User: The target is a prophage protein from Lactiplantibacillus.

Target sequence: MSKLPQILYFWNEDNELDHSEFFMTDDELPNPLPGNATPVAPTNGLYEPITWDGTTWNGTDKDEWLAAHPVPVPEPSEQDKTNAALMLQIAQNKTAQDQFNAQAMLAIAAQNGGTN

Starting binder: SAEEEELERMIEEVEEALGEAVEEKKGEDPEEAIEELLELFQRRSPSVHKLAKSIGLTAPYYNLQQVFLEYASLLQ

Co-folded model of the target and the binder:
Amino acid sequence: MSKLPQILYFWNEDNELDHSEFFMTDDELPNPLPGNATPVAPTNGLYEPITWDGTTWNGTDKDEWLAAHPVPVPEPSEQDKTNAALMLQIAQNKTAQDQFNAQAMLAIAAQNGGTN
Amino acid sequence: SAEEEELERMIEEVEEALGEAVEEKKGEDPEEAIEELLELFQRRSPSVHKLAKSIGLTAPYYNLQQVFLEYASLLQ
Repeated sequence: MSKLPQILYFWNEDNELDHSEFFMTDDELPNPLPGNATPVAPTNGLYEPITWDGTTWNGTDKDEWLAAHPVPVPEPSEQDKTNAALMLQIAQNKTAQDQFNAQAMLAIAAQNGGTN
Repeated sequence: SAEEEELERMIEEVEEALGEAVEEKKGEDPEEAIEELLELFQRRSPSVHKLAKSIGLTAPYYNLQQVFLEYASLLQ
């Protein structure tokens, strides 16, 4: 029976997850294990910094991480710009149509009641 | 972000390559198949790790290592 590779996870001086290494057999693992390594994998979903507390990996909450890494206010997307231009064109066409209708009504009124 | 979306795309590509390789290697000698799968992973994963570290979001990379182990277990 072939053995699966094993993985050790290493932390730095601040107890933050730093890197990992693959080992093909138990005989290739350091013995004893390094004082800064564990075979315990971090769970998915942890945000940096990921820290070792002596028994488990702890991460930063996603909302806390995002607050520490703010995204600049983005430029409008090309679709947003296109939508705004379309809305402006619609408003301009409506204004032009209203002006044409008003002029037509004045012309009709002048024709019907146009006495000098 | 664009970098987070790129990371997810890179991870999906590695996962797909691992799955295809497992299907190709079924029926082969398990020890050789697992070693070859690991070589594939070690060729493909460093760029994933590099991007993940550069944006401070490394948990998906370590999860990808666990996915590799799951695929390798299918070859045992």

All structures and outcomes here are computed predictions, and none has been measured. What does L38F do to the binder?

Advisor: Binder L38, in helix 2, rests against target F22 and M24. The mutant is superior by the score and becomes the running best. F38 keeps both partners, and binder A72 gains contact with target P5. The larger side chain probably covers this hydrophobic patch more fully.

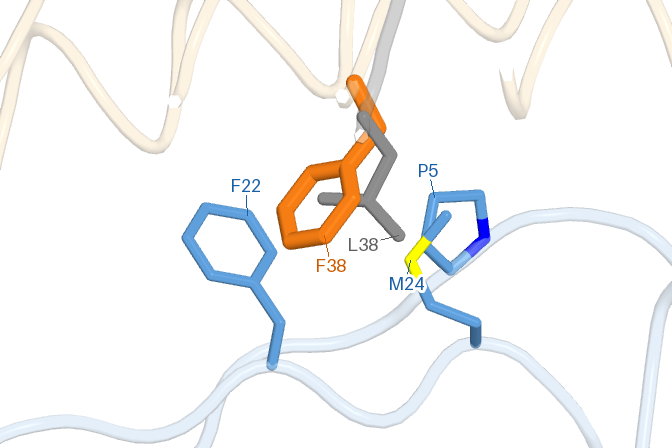
L38F beside target P5, F22 and M24, with the old side chain gray, the new one orange and target residues blue. Each close-up shows one of several predicted models, with close polar atoms joined by dashes; the discussion ignores those that don't recur across predictions.

User: What about N63S?

Advisor: Binder N63, in helix 3, hydrogen-bonds to the backbone of target P42 and lies against target N44. The replacement is predicted to destabilize the complex and is dropped. S63 only grazes those residues. Binder A59 loses target P42 and binder Y62 loses its backbone hydrogen bond to target Y9, although binder Q65 gains target I7. Serine seems too short to make asparagine's bond.

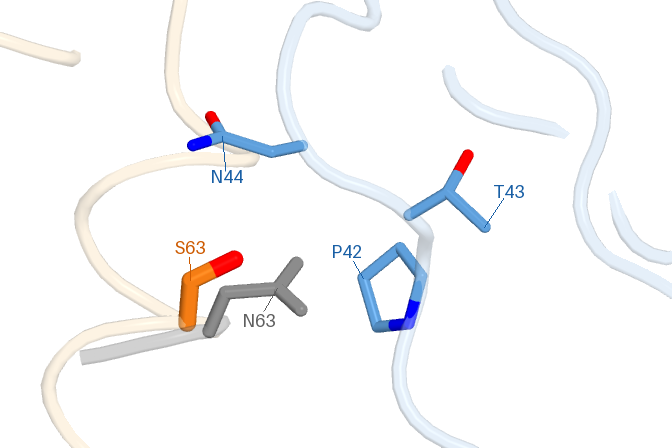
N63S with target P42, T43 and N44.

User: How does E12D+G19A fare?

Advisor: Both binder residues lie in helix 1, without lasting contact with the target. The mutant is level with the running best by the score and is not kept. D12 and A19 make no lasting contact either, which probably explains the indifference.

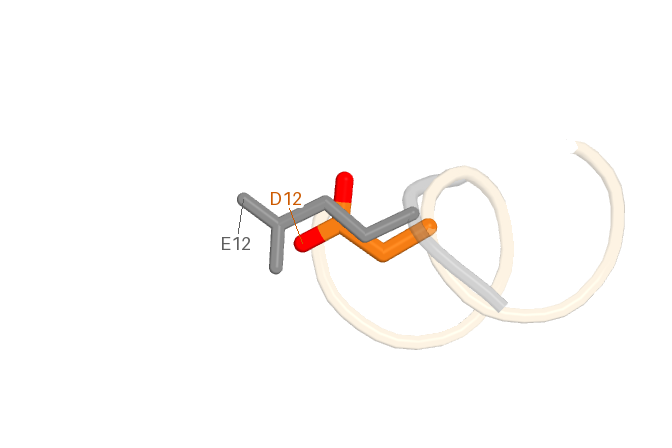
E12D, with no target residue near enough to be drawn.

User: What happens with N63T?

Advisor: This again removes the asparagine that meets target P42 and N44. The mutant is inferior by the score, so N63 stays. The contacts change much as with serine, and binder Y62 also leaves target S20. Neither short hydroxyl side chain appears to substitute for the amide in this setting.

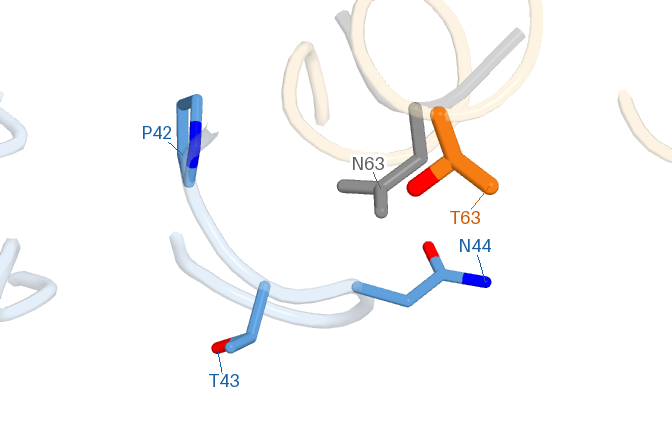
N63T with target P42, T43 and N44.

User: And L57F+Q65D?

Advisor: Binder L57, in the loop before helix 3, rests on target G45 and Y47. Binder Q65, in helix 3, hydrogen-bonds to target S20 and touches F22. The pair is predicted to destabilize the complex and is discarded. The binder shifts on the target: F57 now meets target H69, while D65 keeps S20 and F22. Binder P60 gains target G45 and Y47, and binder Y61 gains target L17. However, binder E4 loses its bonds to target Y47 and K62, and binder K53 its salt bridge to target E48. Those losses may outweigh the new packing, but neither replacement can be blamed alone.

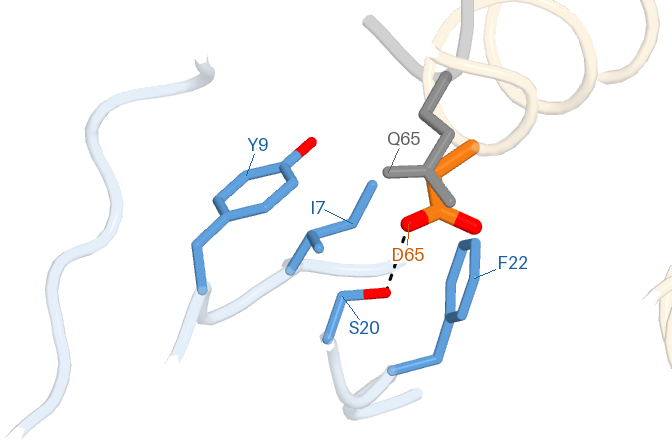
Q65D with target I7, Y9, S20 and F22.

User: What does A59S+N63S do?

Advisor: Binder A59, near the start of helix 3, sits against target P42, N44 and L46, and N63 has its bond to the P42 backbone. This mutant is superior by the score and becomes the running best. S59 touches target N44 and L46 and hydrogen-bonds to the backbones of G45 and L46, while S63 rests on N44. Binder Q65 gains target I7, and binder Y62 loses its backbone bond to target Y9. Since N63S alone is unfavorable, the gain probably comes from S59, whose small hydroxyl suits the backbone of this target loop.

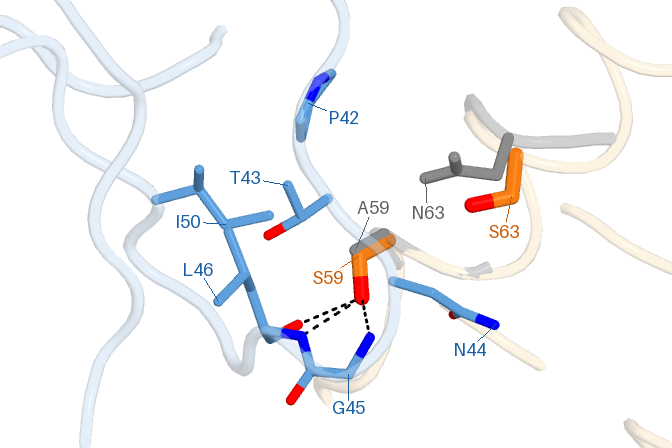
A59S+N63S with target P42, T43, N44, G45, L46 and I50.

User: What about E31Y?

Advisor: Binder E31, in helix 2, forms a salt bridge with target K3. The mutant is far inferior by the score and is dropped. The prediction cannot place it reliably on the target, so its contacts are unknown. Losing the charge pair, adding a bulky ring, or both could be responsible.

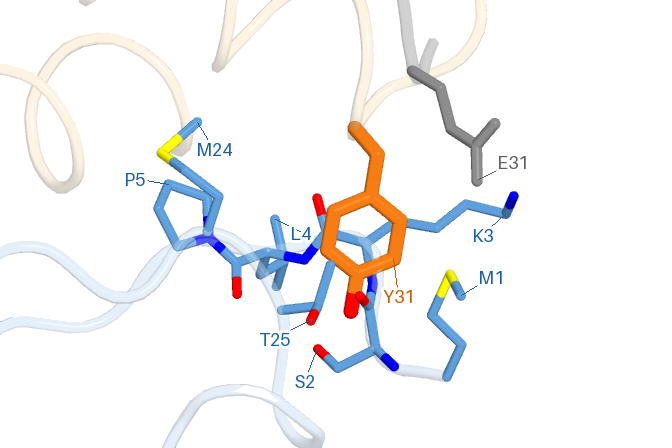
E31Y laid onto the earlier design's pose, near target residues including K3, P5 and M24.

User: How about F38A+L57V?

Advisor: Binder F38 covers target F22 and M24, and binder L57 lies on target G45 and Y47. Together the replacements are predicted to destabilize the complex greatly, and neither is kept. No trustworthy arrangement of the two chains emerges. Shrinking two hydrophobic side chains plausibly weakens two patches at once, though their shares cannot be separated.

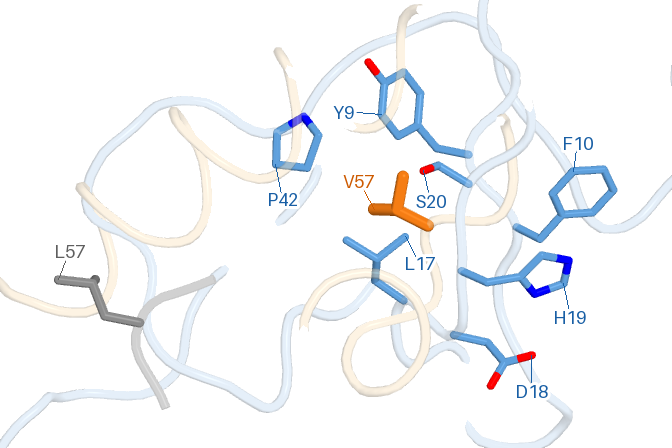
L57V laid onto the earlier design's pose, with target residues including Y9, L17, S20 and P42.

User: And P60A?

Advisor: Binder P60, early in helix 3, leans on target N44. The replacement is predicted to stabilize the complex and joins the running best. A60 only brushes N44 and gains no partner, so the contacts do not explain the result. Removing proline's rigid ring may let the start of the helix settle more comfortably.

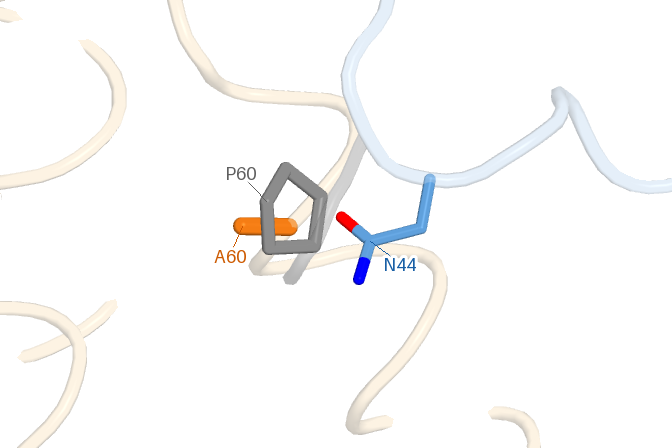
P60A beside target N44.

User: What does S59F do?

Advisor: Binder S59 touches target N44 and L46 and bonds to the backbones of G45 and L46. By the score the mutant is far inferior, so serine stays. F59 contacts target N44, G45, L46 and Y47 but makes neither hydrogen bond. Binder E4 loses target Y47 and K62, and the backbone bond between binder G56 and target E48 disappears. The ring has no hydroxyl to offer and probably pushes neighboring contacts apart.

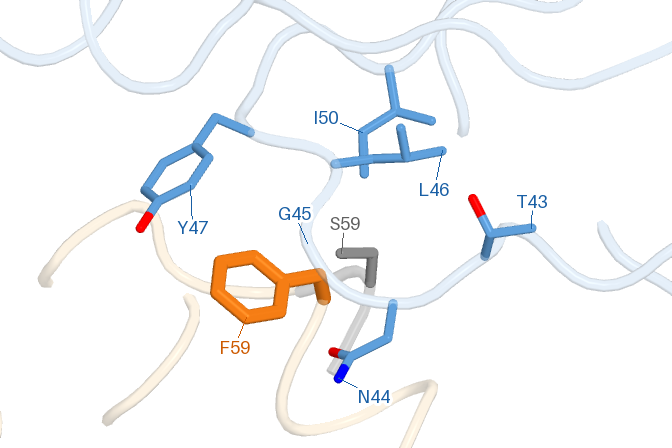
S59F with target T43, N44, G45, L46, Y47 and I50.

User: What about K53Y?

Advisor: In the running best, binder K53 in helix 2 only skims target E48. The score is essentially unchanged, and K53 stays. Y53 skims the same residue, suggesting that this peripheral position contributes little with either side chain.

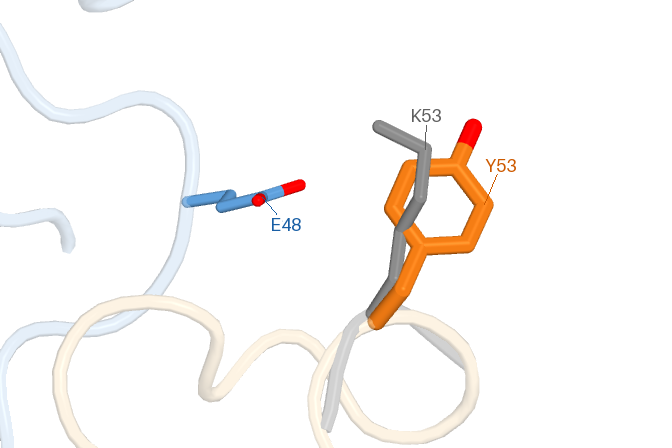
K53Y beside target E48.

User: How does E4K fare?

Advisor: Binder E4, in helix 1, hydrogen-bonds to target Y47 and forms a salt bridge with target K62. Predicted stability is about the same, and the replacement is not adopted. K4 has no persistent contact with the target. The lost bonds therefore seem dispensable, perhaps because water competes well for such polar groups.

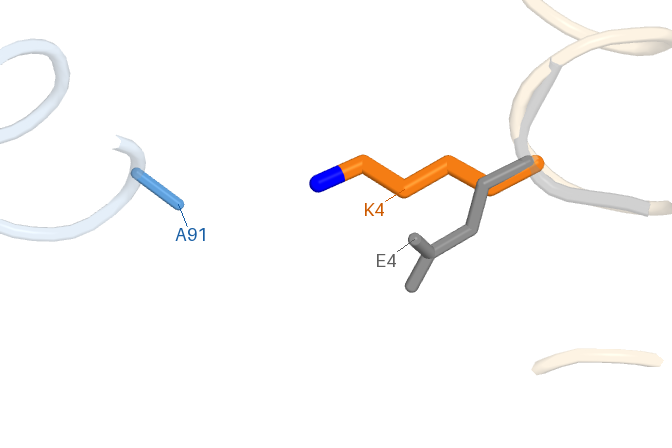
E4K with target A91, the old binder laid onto the new pose.

User: And I55L?

Advisor: Binder I55, at the end of helix 2, makes glancing contact with target Y47 and W65. The mutant roughly ties with the running best, which stands. L55 touches both just as lightly, so rearranging the side chain's branch apparently adds no useful packing.

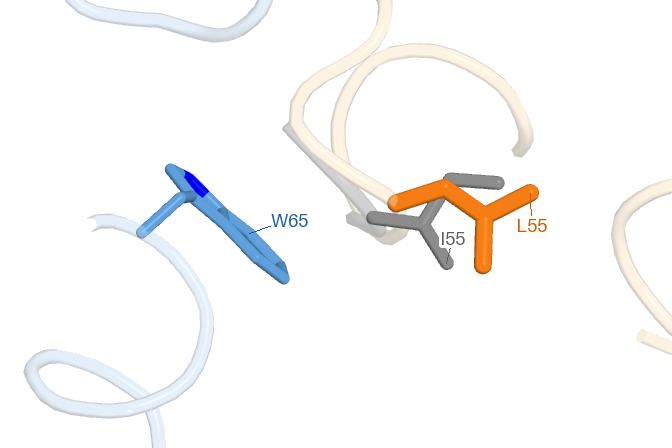
I55L beside target W65.

User: What happens with L57V+S59A?

Advisor: Binder L57 rests on target G45 and Y47, while binder S59 bonds to the target backbone at G45 and L46. The pair is predicted to destabilize the complex and is dropped. V57 retains only Y47, and A59 touches N44 and L46 without the hydrogen bonds. This fits a useful role for the serine hydroxyl, although the shorter valine may share the cost.

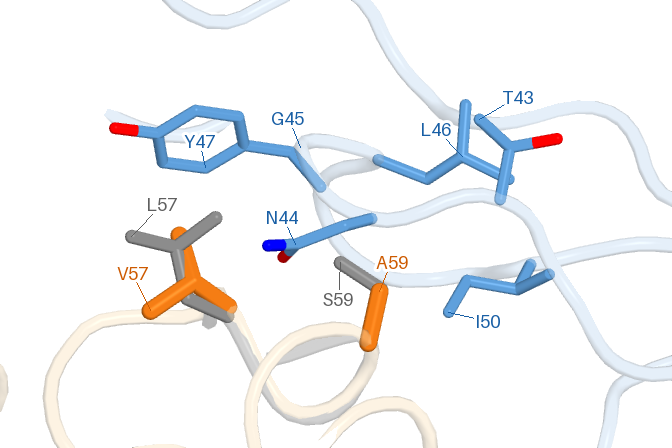
L57V+S59A with target T43, N44, G45, L46, Y47 and I50.

User: What about A72P?

Advisor: Binder A72, late in helix 3, sits against target P5. The mutant is inferior by the score, so alanine remains. P72 still touches P5, leaving no explanation in the contacts. Proline lacks the backbone hydrogen that a helix needs and may distort this stretch.

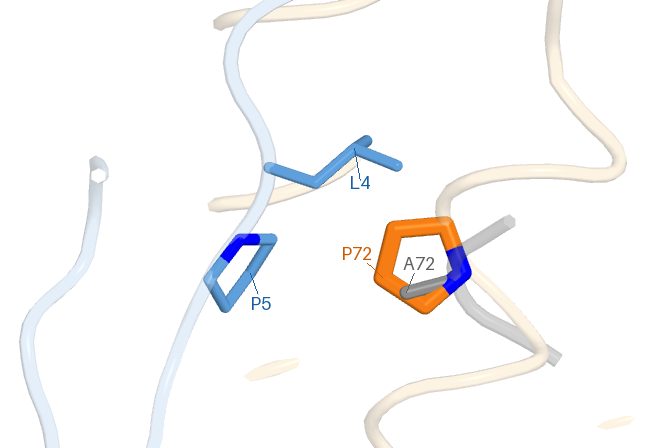
A72P with target L4 and P5.

User: How does S59N+S73W do?

Advisor: Binder S59 holds the target backbone at G45 and L46, and binder S73, late in helix 3, touches target L4. A large destabilization is predicted, and the mutant is discarded. N59 keeps both backbone bonds, adds one to target T43, and extends its packing to P42, G45 and I50. W73 lies on target L4 and P5 and bonds to the P5 backbone. Binder L69 gains target Q6, while binder F68 loses target P5. These mostly richer contacts do not account for the outcome. Either larger side chain might strain the fit.

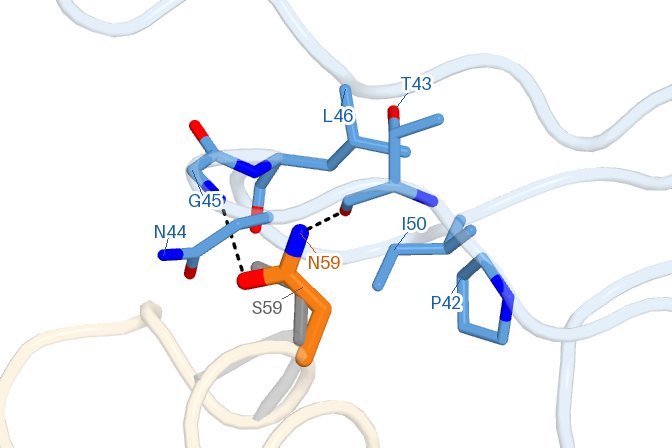
S59N with target P42, T43, N44, G45, L46 and I50.

User: And Y62F?

Advisor: Binder Y62, in helix 3, nestles among target Y9, L17, S20 and P42. The mutant is comparable by the score, and tyrosine is retained. F62 keeps the same partners, suggesting that the ring does the work and the hydroxyl matters little.

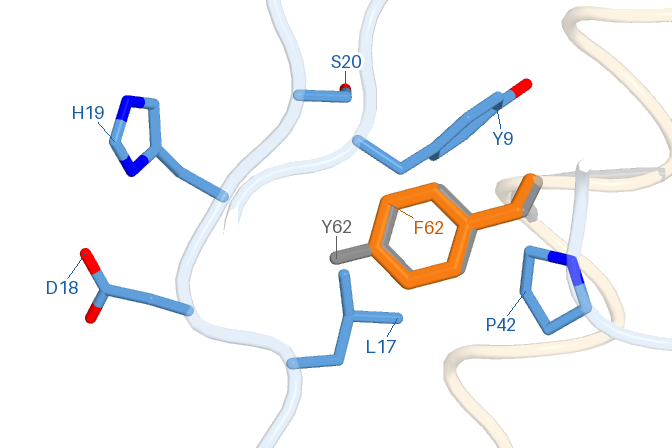
Y62F with target Y9, L17, D18, H19, S20 and P42.

User: What does S63N do?

Advisor: Binder S63 lies against target N44, and this replacement restores the starting residue. Predicted stability hardly moves, so S63 stays. N63 touches N44 without regaining its earlier bond to target P42. Its advantage over serine seems to depend on its neighbors, and is gone with binder S59 and A60 in place.

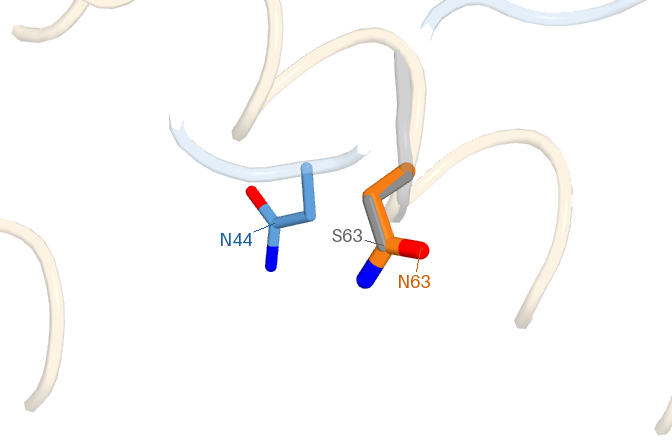
S63N beside target N44.

User: What about V67E?

Advisor: Binder V67 is in helix 3 but has no regular partner on the target. The mutant scores about the same and is not carried forward. E67 has no such partner either. Elsewhere, binder K53 gains a salt bridge with target E48, while binder Q65 loses target I7 and binder F68 loses target P5. These changes may be minor or may offset each other.

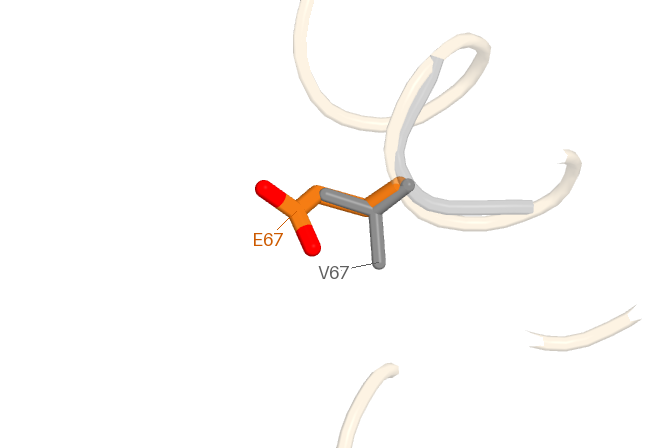
V67E, with no target residue close enough to be shown.

User: Which design is best overall, and what does this target want from a binder?

Advisor: The best design carries L38F+A59S+P60A+N63S. It is far superior to the start by the score, and its interface is predicted with confidence.

Final binder: SAEEEELERMIEEVEEALGEAVEEKKGEDPEEAIEELFELFQRRSPSVHKLAKSIGLTSAYYSLQQVFLEYASLLQ

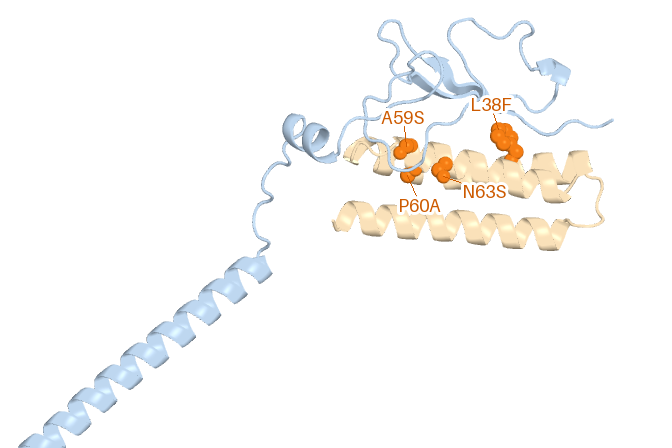
The whole final complex, with the target pale blue, the binder pale orange and side chains that differ from the start as orange spheres.

The predictions favor hydrophobic cover for target P5, I7, F22 and M24. Binder I34, F38, F41, F68, L69 and A72 provide it, with phenylalanine preferred over leucine at 38. Either tyrosine or phenylalanine suits binder position 62, among target Y9, L17, S20 and P42. Binder T58, Q65 and Q66 add modelled hydrogen bonds to target E48, S20 and Y9, respectively, though no mutant isolates their value.

Along the target loop from N44 to E48, the predictions favor a close fit: serine at binder position 59 to bond with the backbone, alanine rather than proline at 60, and probably leucine at 57. With those in place, serine and asparagine serve about equally at 63. Glutamate at binder position 31, facing target K3, looks worth keeping, whereas positions 4, 12, 19, 53, 55 and 67 tolerate the replacements tried without benefit.

The predictions argue against a bulky residue at binder position 59, tyrosine at 31, proline at 72, and shrinking 38 and 57 together. They also disfavor L57F+Q65D and S59N+S73W, the latter showing that extra contacts need not mean a more stable predicted complex.